Student: The site's most distinctive residue is a lone methionine, set in a strand among leucines and basic side chains. The target is the acyl-coenzyme A thioesterase THEM4 from Teredinibacter, possibly just one domain of it, and the design is a helical minibinder of 94 residues.

Target sequence: MTQISMQQATHPIAKMKNHHSHKKCFACGKDNAASLGLHFYSNDNGGVTGETKSYPFLQGYPDILHGGIVATMLDSAMTHCLFHHDITALTADLHVRYLLPVPCQQKLNLTAWITRFKPPLYCLRSELHVGEKLMAYADAKFMRKEL

Starting binder: SEFEEYVEELVEDGVAFLRKAERLGEPEDVIDDTEIVIWRIVQAKSEEAVDAVFEEMEKNEFELIRDLVRALRERPPNLREVLRRLVEASAARR

The predicted pose of the binder on its target:
Amino acid sequence: MTQISMQQATHPIAKMKNHHSHKKCFACGKDNAASLGLHFYSNDNGGVTGETKSYPFLQGYPDILHGGIVATMLDSAMTHCLFHHDITALTADLHVRYLLPVPCQQKLNLTAWITRFKPPLYCLRSELHVGEKLMAYADAKFMRKEL
Amino acid sequence: SEFEEYVEELVEDGVAFLRKAERLGEPEDVIDDTEIVIWRIVQAKSEEAVDAVFEEMEKNEFELIRDLVRALRERPPNLREVLRRLVEASAARR
Repeated sequence: MTQISMQQATHPIAKMKNHHSHKKCFACGKDNAASLGLHFYSNDNGGVTGETKSYPFLQGYPDILHGGIVATMLDSAMTHCLFHHDITALTADLHVRYLLPVPCQQKLNLTAWITRFKPPLYCLRSELHVGEKLMAYADAKFMRKEL
Repeated sequence: SEFEEYVEELVEDGVAFLRKAERLGEPEDVIDDTEIVIWRIVQAKSEEAVDAVFEEMEKNEFELIRDLVRALRERPPNLREVLRRLVEASAARR
């Protein structure tokens, strides 16, 4: 396994373009009016970072971001990390650990990076922070699409 | 369809094997290769594509993966029991 990054991302290098396969994506698609509108920047260690907000219309319990939306954000970050490396893949396994409930109306920071790979398998980690506080993270296995 | 049912059964058997292998602590590389077998079967669009997966993975570096693939290909009447015993025997040798 080749580790692309040993360190969390410290600053972004370039804003990533909307990937052609995800124009209508619920998480990032520009052609989906209901999309979360997530966008990501590649960073200096091969990972990605993104910022968004926990808008009140995304709540589950009153003023708490829906756990399914958290999972969607974490998955999207990892998917975009793979896009940065010219890999199109499907989520095969997603494990989310919720550490603290995410209040609404907060600035959210998303990061993701490849932890190991054995093509067509890619393993990634993503994190959701409010400020410097880790609120949730995911470990996931992605399988590169064939054909 | 009959092909879709065939794939579904293979995937179910592969997932059962995977869960057992995880519980019994098989090495990460073996778990990864099991995932890859299942994934390639999920993506297969024909019996020929499934056969190609079997032919390639029967050359896998891990004996347990070769045994898994041979059992899936052969489809003995008690396949689930065969697969379970393969994992248990592997764990016992560690």

How do they meet?

Tutor: Every structure and binding outcome here comes from computation, with nothing measured. The binder uses its second helix. Its E28 and D32 form salt bridges with the target's R116, D33 with K118, and E35 with K141, although E35 also lies near the target's like-charged D93. Binder I36 rests against P120 and L121. Binder W39 covers L90 and that methionine, M143, and hydrogen-bonds to the backbone of R144, while binder Q43 meets E146. Each mutant is made from, and compared with, the best design so far, called the template.

Student: What does D13N/E28Q/R40Y do to the binder?

Tutor: It is predicted to be beneficial and becomes the template. In helix 2, R40 has no lasting contact, whereas Y40 lies against the target's P120, M143 and L147 and hydrogen-bonds to the R144 backbone. A ring with a polar tip plausibly suits this greasy patch beside exposed backbone. Q28 gives up the R116 salt bridge, but the pose shifts: binder D29 now pairs with R116 and K118, and E35 moves away from D93. Position 13, in helix 1, stays off the target. With three mutations together, the credit cannot be assigned.

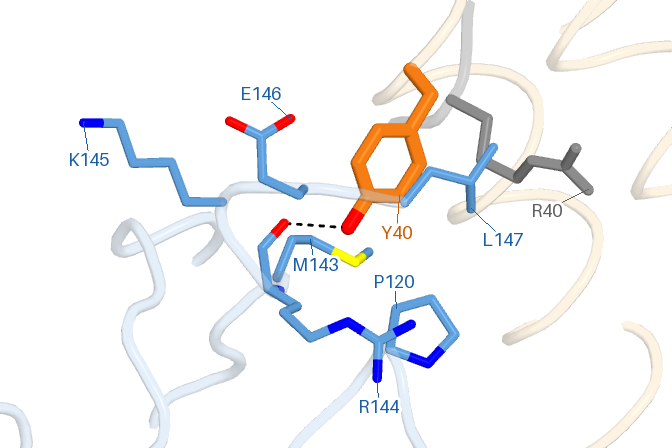
R40Y beside target P120, M143 and R144 to L147, with the old side chain gray, the new one orange and the target's residues blue. In every panel, a dashed line is a polar contact in that particular model; the text follows the consensus of the predictions, so the two can differ.

Student: And T34I/M57F?

Tutor: Computed binding goes up, so both are kept. Position 34 in helix 2 makes no steady contact before or after. In helix 3, F57 brushes the target's L147, which M57 does not. So little contact hardly explains the gain.

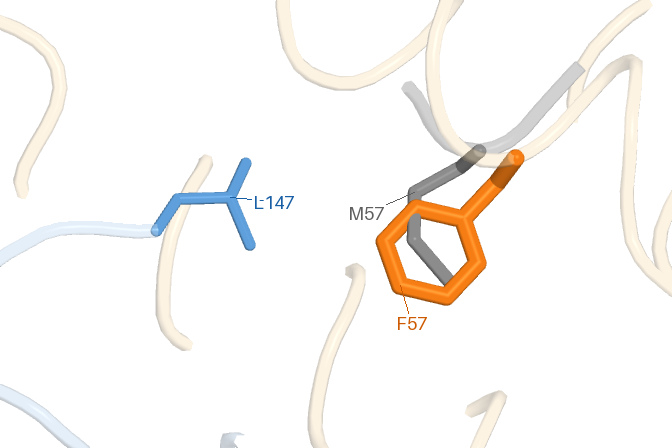
M57F with target L147.

Student: How does I36F/Y40F fare?

Tutor: It is far inferior by the score, and the binder can no longer be placed reliably. In the template, I36 fits against the target's P120, L121 and M143, where a ring may be too bulky. Phenylalanine at 40 also lacks the hydroxyl that presumably bonds to R144. Either could be responsible.

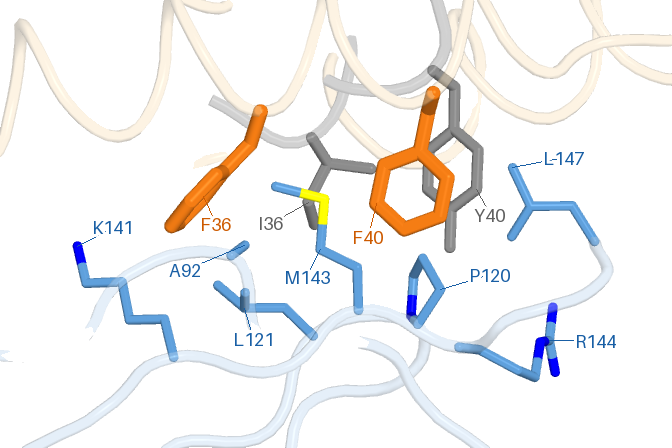
I36F and Y40F amid target A92, P120, L121, K141, M143, R144 and L147.

Student: What about D29P/D32H/Y40M?

Tutor: That is predicted to be severely damaging, with no trustworthy arrangement to inspect. It removes two helix 2 acids: D29, paired with the target's R116 and K118, and D32, paired with R116. Proline may also distort the helix, and methionine offers neither the ring nor the hydroxyl of Y40.

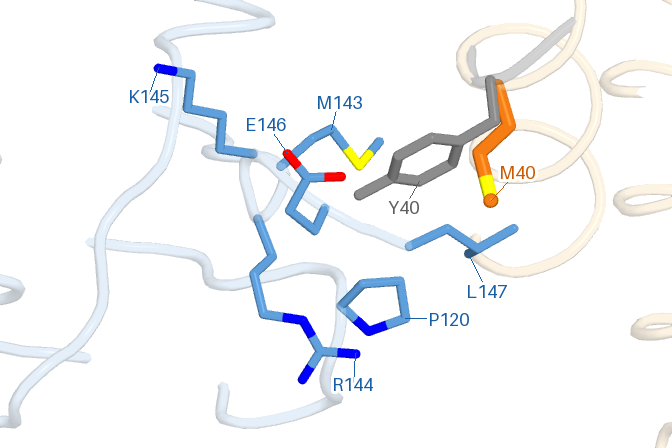
Y40M laid onto the earlier design's pose, near target P120, M143 and R144 to L147.

Student: And K20F/E35Y/Y40E?

Tutor: Computed binding goes down sharply. E40 only grazes the target's P120, losing the tyrosine's other contacts, and a carboxylate seems a poor partner for that nonpolar surface. Y35, also in helix 2, leans on K141 in place of the salt bridge. Position 20 in helix 1 stays clear of the target. The pose shifts, and although binder E61 finds K118, D29 loses its bridge to R116.

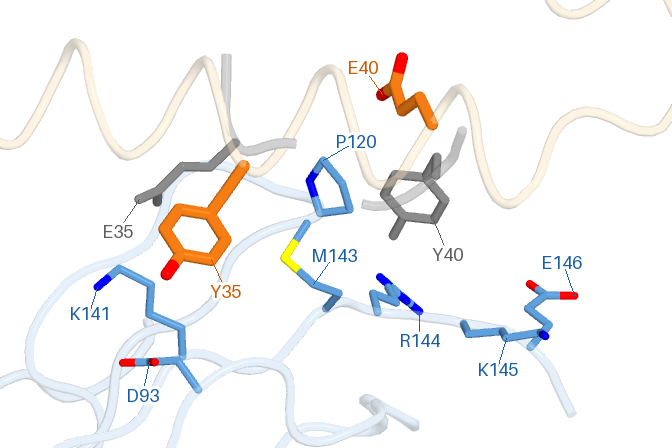
Y40E and E35Y with target D93, P120, K141 and M143 to E146.

Student: What happens with D29N/Y40L/F57I?

Tutor: It is predicted to be strongly deleterious, and the placement becomes uncertain. Asparagine cannot make the salt bridges of D29, leucine cannot reproduce the hydrogen bond of Y40, and the ring at 57 beside the target's L147 is gone. These effects cannot be separated.

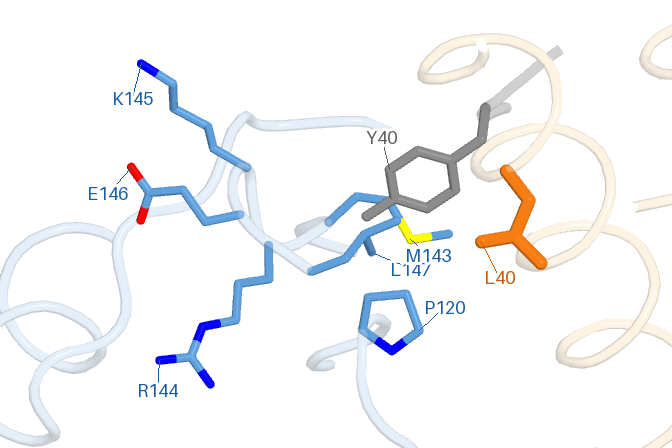
Y40L near target P120, M143 and R144 to L147.

Student: How about D33I/F57H?

Tutor: By the score it is much inferior, again without a dependable model of the complex. Isoleucine removes the helix 2 salt bridge from D33 to the target's K118. F57 only skims L147, so the lost charge is the likelier cause, though histidine could disturb helix 3.

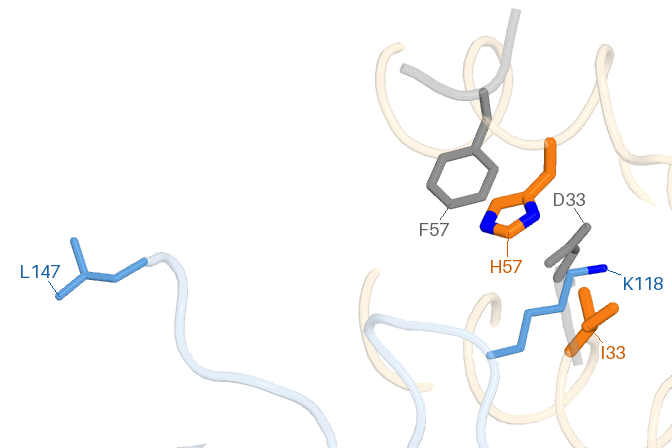
D33I and F57H with target K118 and L147.

Student: And Y40K/K45E?

Tutor: Computed binding goes down, though less steeply. K40 keeps only a glancing touch on the target's P120, with nothing at M143, L147 or R144, and binder D29 loses its R116 bridge. Position 45 sits in a binder loop and has no steady contact either way, so I suspect the missing tyrosine.

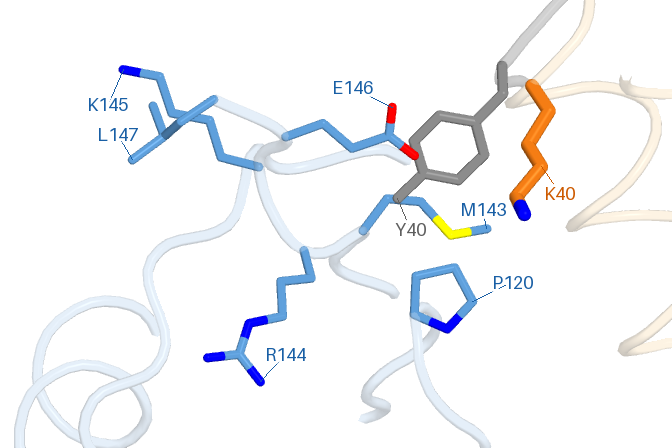
Y40K near target P120, M143 and R144 to L147.

Student: What does E35Y/Y40W give?

Tutor: The pair is predicted to be highly damaging. W40 reaches the target's L147 but loses P120, M143 and the R144 hydrogen bond, so a larger ring apparently does not substitute for tyrosine. Y35 trades its salt bridge for contact with D93 and K141. The binder shifts, and D29 loses its R116 bridge and its backbone hydrogen bond with K118.

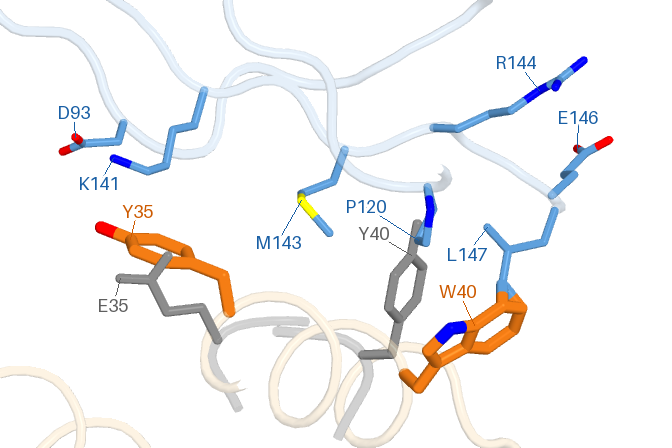
Y40W and E35Y with target D93, P120, K141, M143, R144, E146 and L147.

Student: And E35Y/K45E?

Tutor: This one is predicted to be advantageous and becomes the template. Where E35 has just a salt bridge to the target's K141, Y35 hydrogen-bonds to D93 and nestles against D93, L121, K141 and M143. Y40 adds contact with E146, while D29 loses its R116 bridge and E45 stays off the target. Both earlier mutants with Y35 also replace Y40 and shift the pose, which suggests that Y35 needs Y40 in place to settle this well.

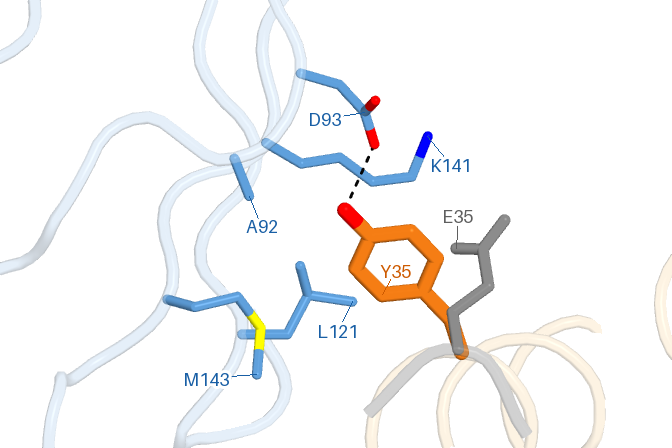
E35Y among target A92, D93, L121, K141 and M143.

Student: What about Q28E/D32K/E56V?

Tutor: Computed binding goes down a long way, and no reliable pose emerges. In the template, Q28 lies against the target's R116, and D32 forms a salt bridge with it while touching L121. Lysine at 32 would set one positive charge against another. E28 merely restores the starting residue, making it a weaker suspect, but E56V also alters a helix 3 contact with L147.

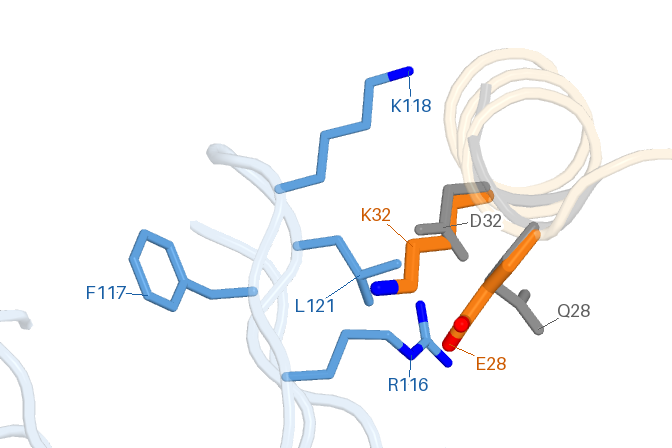
D32K and Q28E laid onto the earlier design's pose, near target R116, F117, K118 and L121.

Student: And Q28S/Y40F?

Tutor: It is predicted to be very deleterious, leaving the binder's position unresolved. Serine may be too short to reach the target's R116 as Q28 does. Both mutants containing F40 fare this way, which hints that the hydroxyl matters, although each carries a second mutation.

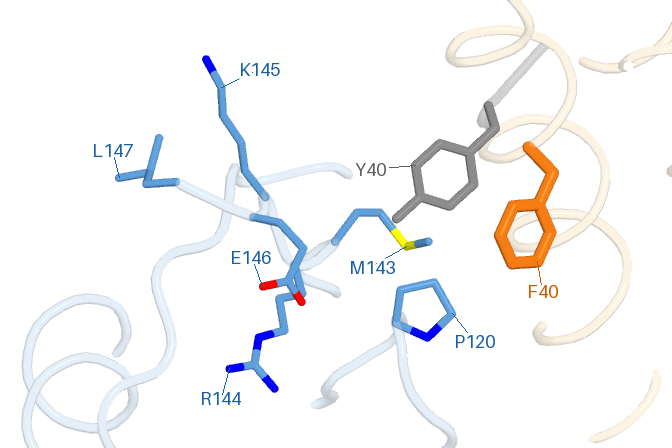
Y40F near target P120, M143 and R144 to L147.

Student: How does Y6L/V15A do?

Tutor: It is superior by the score and is carried forward. Both positions lie in helix 1, without steady target contact before or after, and the only interface change is that binder F57 loses contact with L147. The contacts do not explain the gain, which might come from the binder's own fold.

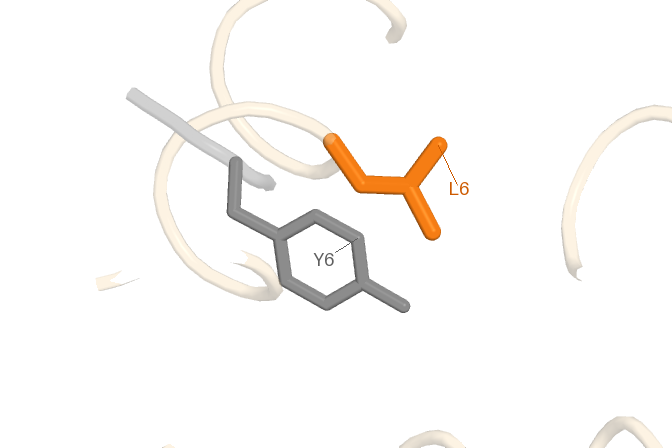
Y6L, with no target residue close enough to be drawn.

Student: And Y35I/Y40E?

Tutor: That is predicted to be badly damaging. I35 keeps only the target's K141, losing L121, M143 and the D93 hydrogen bond, and E40 has no lasting contact at all. The pose shifts, with binder Q28 and D32 turning to K141 and I36 leaving P120. The new polar contacts apparently cannot make up for two tyrosines.

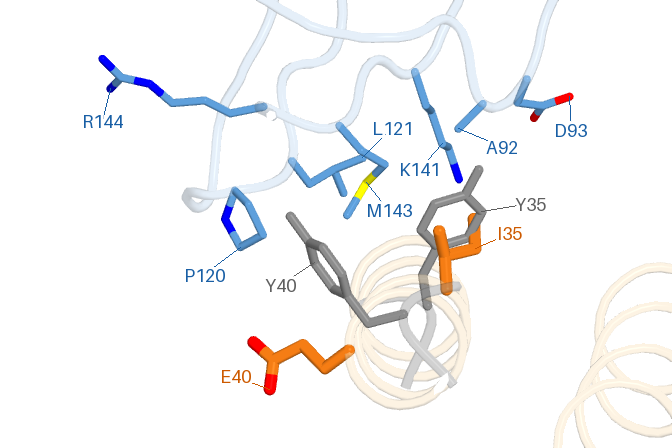
Y35I and Y40E with target A92, D93, P120, L121, K141, M143 and R144.

Student: What does D29Q/D33Q do?

Tutor: Computed binding goes down steeply. Neither glutamine holds on to the target, so the backbone hydrogen bond between D29 and K118 and the salt bridge from D33 to K118 both vanish. Y40 also loses E146. Neutral amides seem unable to stand in for this pair of acids beside the lysine.

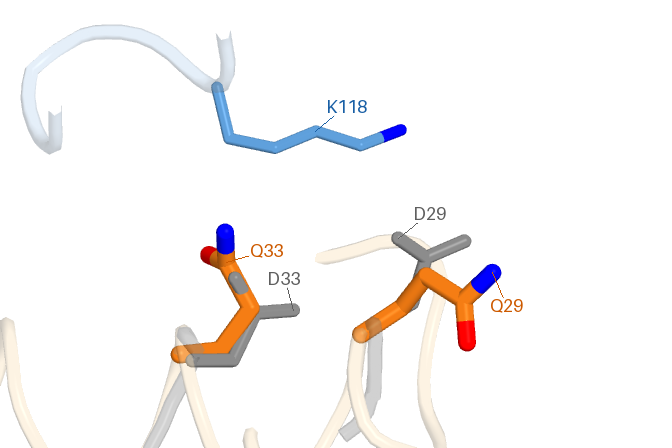
D29Q and D33Q with target K118.

Student: Which design comes out best overall?

Tutor: The one carrying Y6L/D13N/V15A/E28Q/T34I/E35Y/R40Y/K45E/M57F. It is far superior to the start by the score, and its interface is predicted with confidence.

Final binder: SEFEELVEELVENGAAFLRKAERLGEPQDVIDDIYIVIWYIVQAESEEAVDAVFEEFEKNEFELIRDLVRALRERPPNLREVLRRLVEASAARR

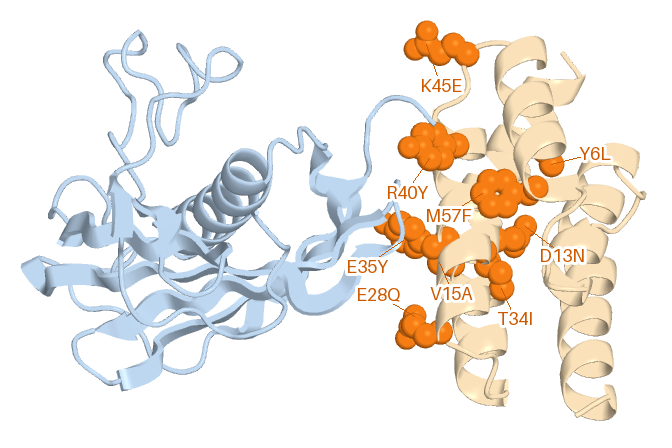
The whole final complex, with the target pale blue, the binder pale orange and the side chains that differ from the start as orange spheres.

Student: So what does this target want from a binder?

Tutor: The predictions favor a helix with acids at one end of its binding face and aromatics at the other. Binder D29, D32 and D33 meet the target's R116 and K118, with Q28 resting against R116. Around the target's M143, Y35 bonds to D93, I36 covers P120 and L121, W39 lies over A92, and Y40 spans P120 to L147 while bonding to the R144 backbone. From helix 3, V53 and E56 add contact with L147.

The models argue against neutralizing or reversing those aspartates, and more tentatively against enlarging I36. Above all they favor keeping tyrosine at 40, since every mutant that replaces it is inferior by the score, whether the substitute is charged, aliphatic or aromatic. Because the mutations always come in groups, these preferences remain inferences.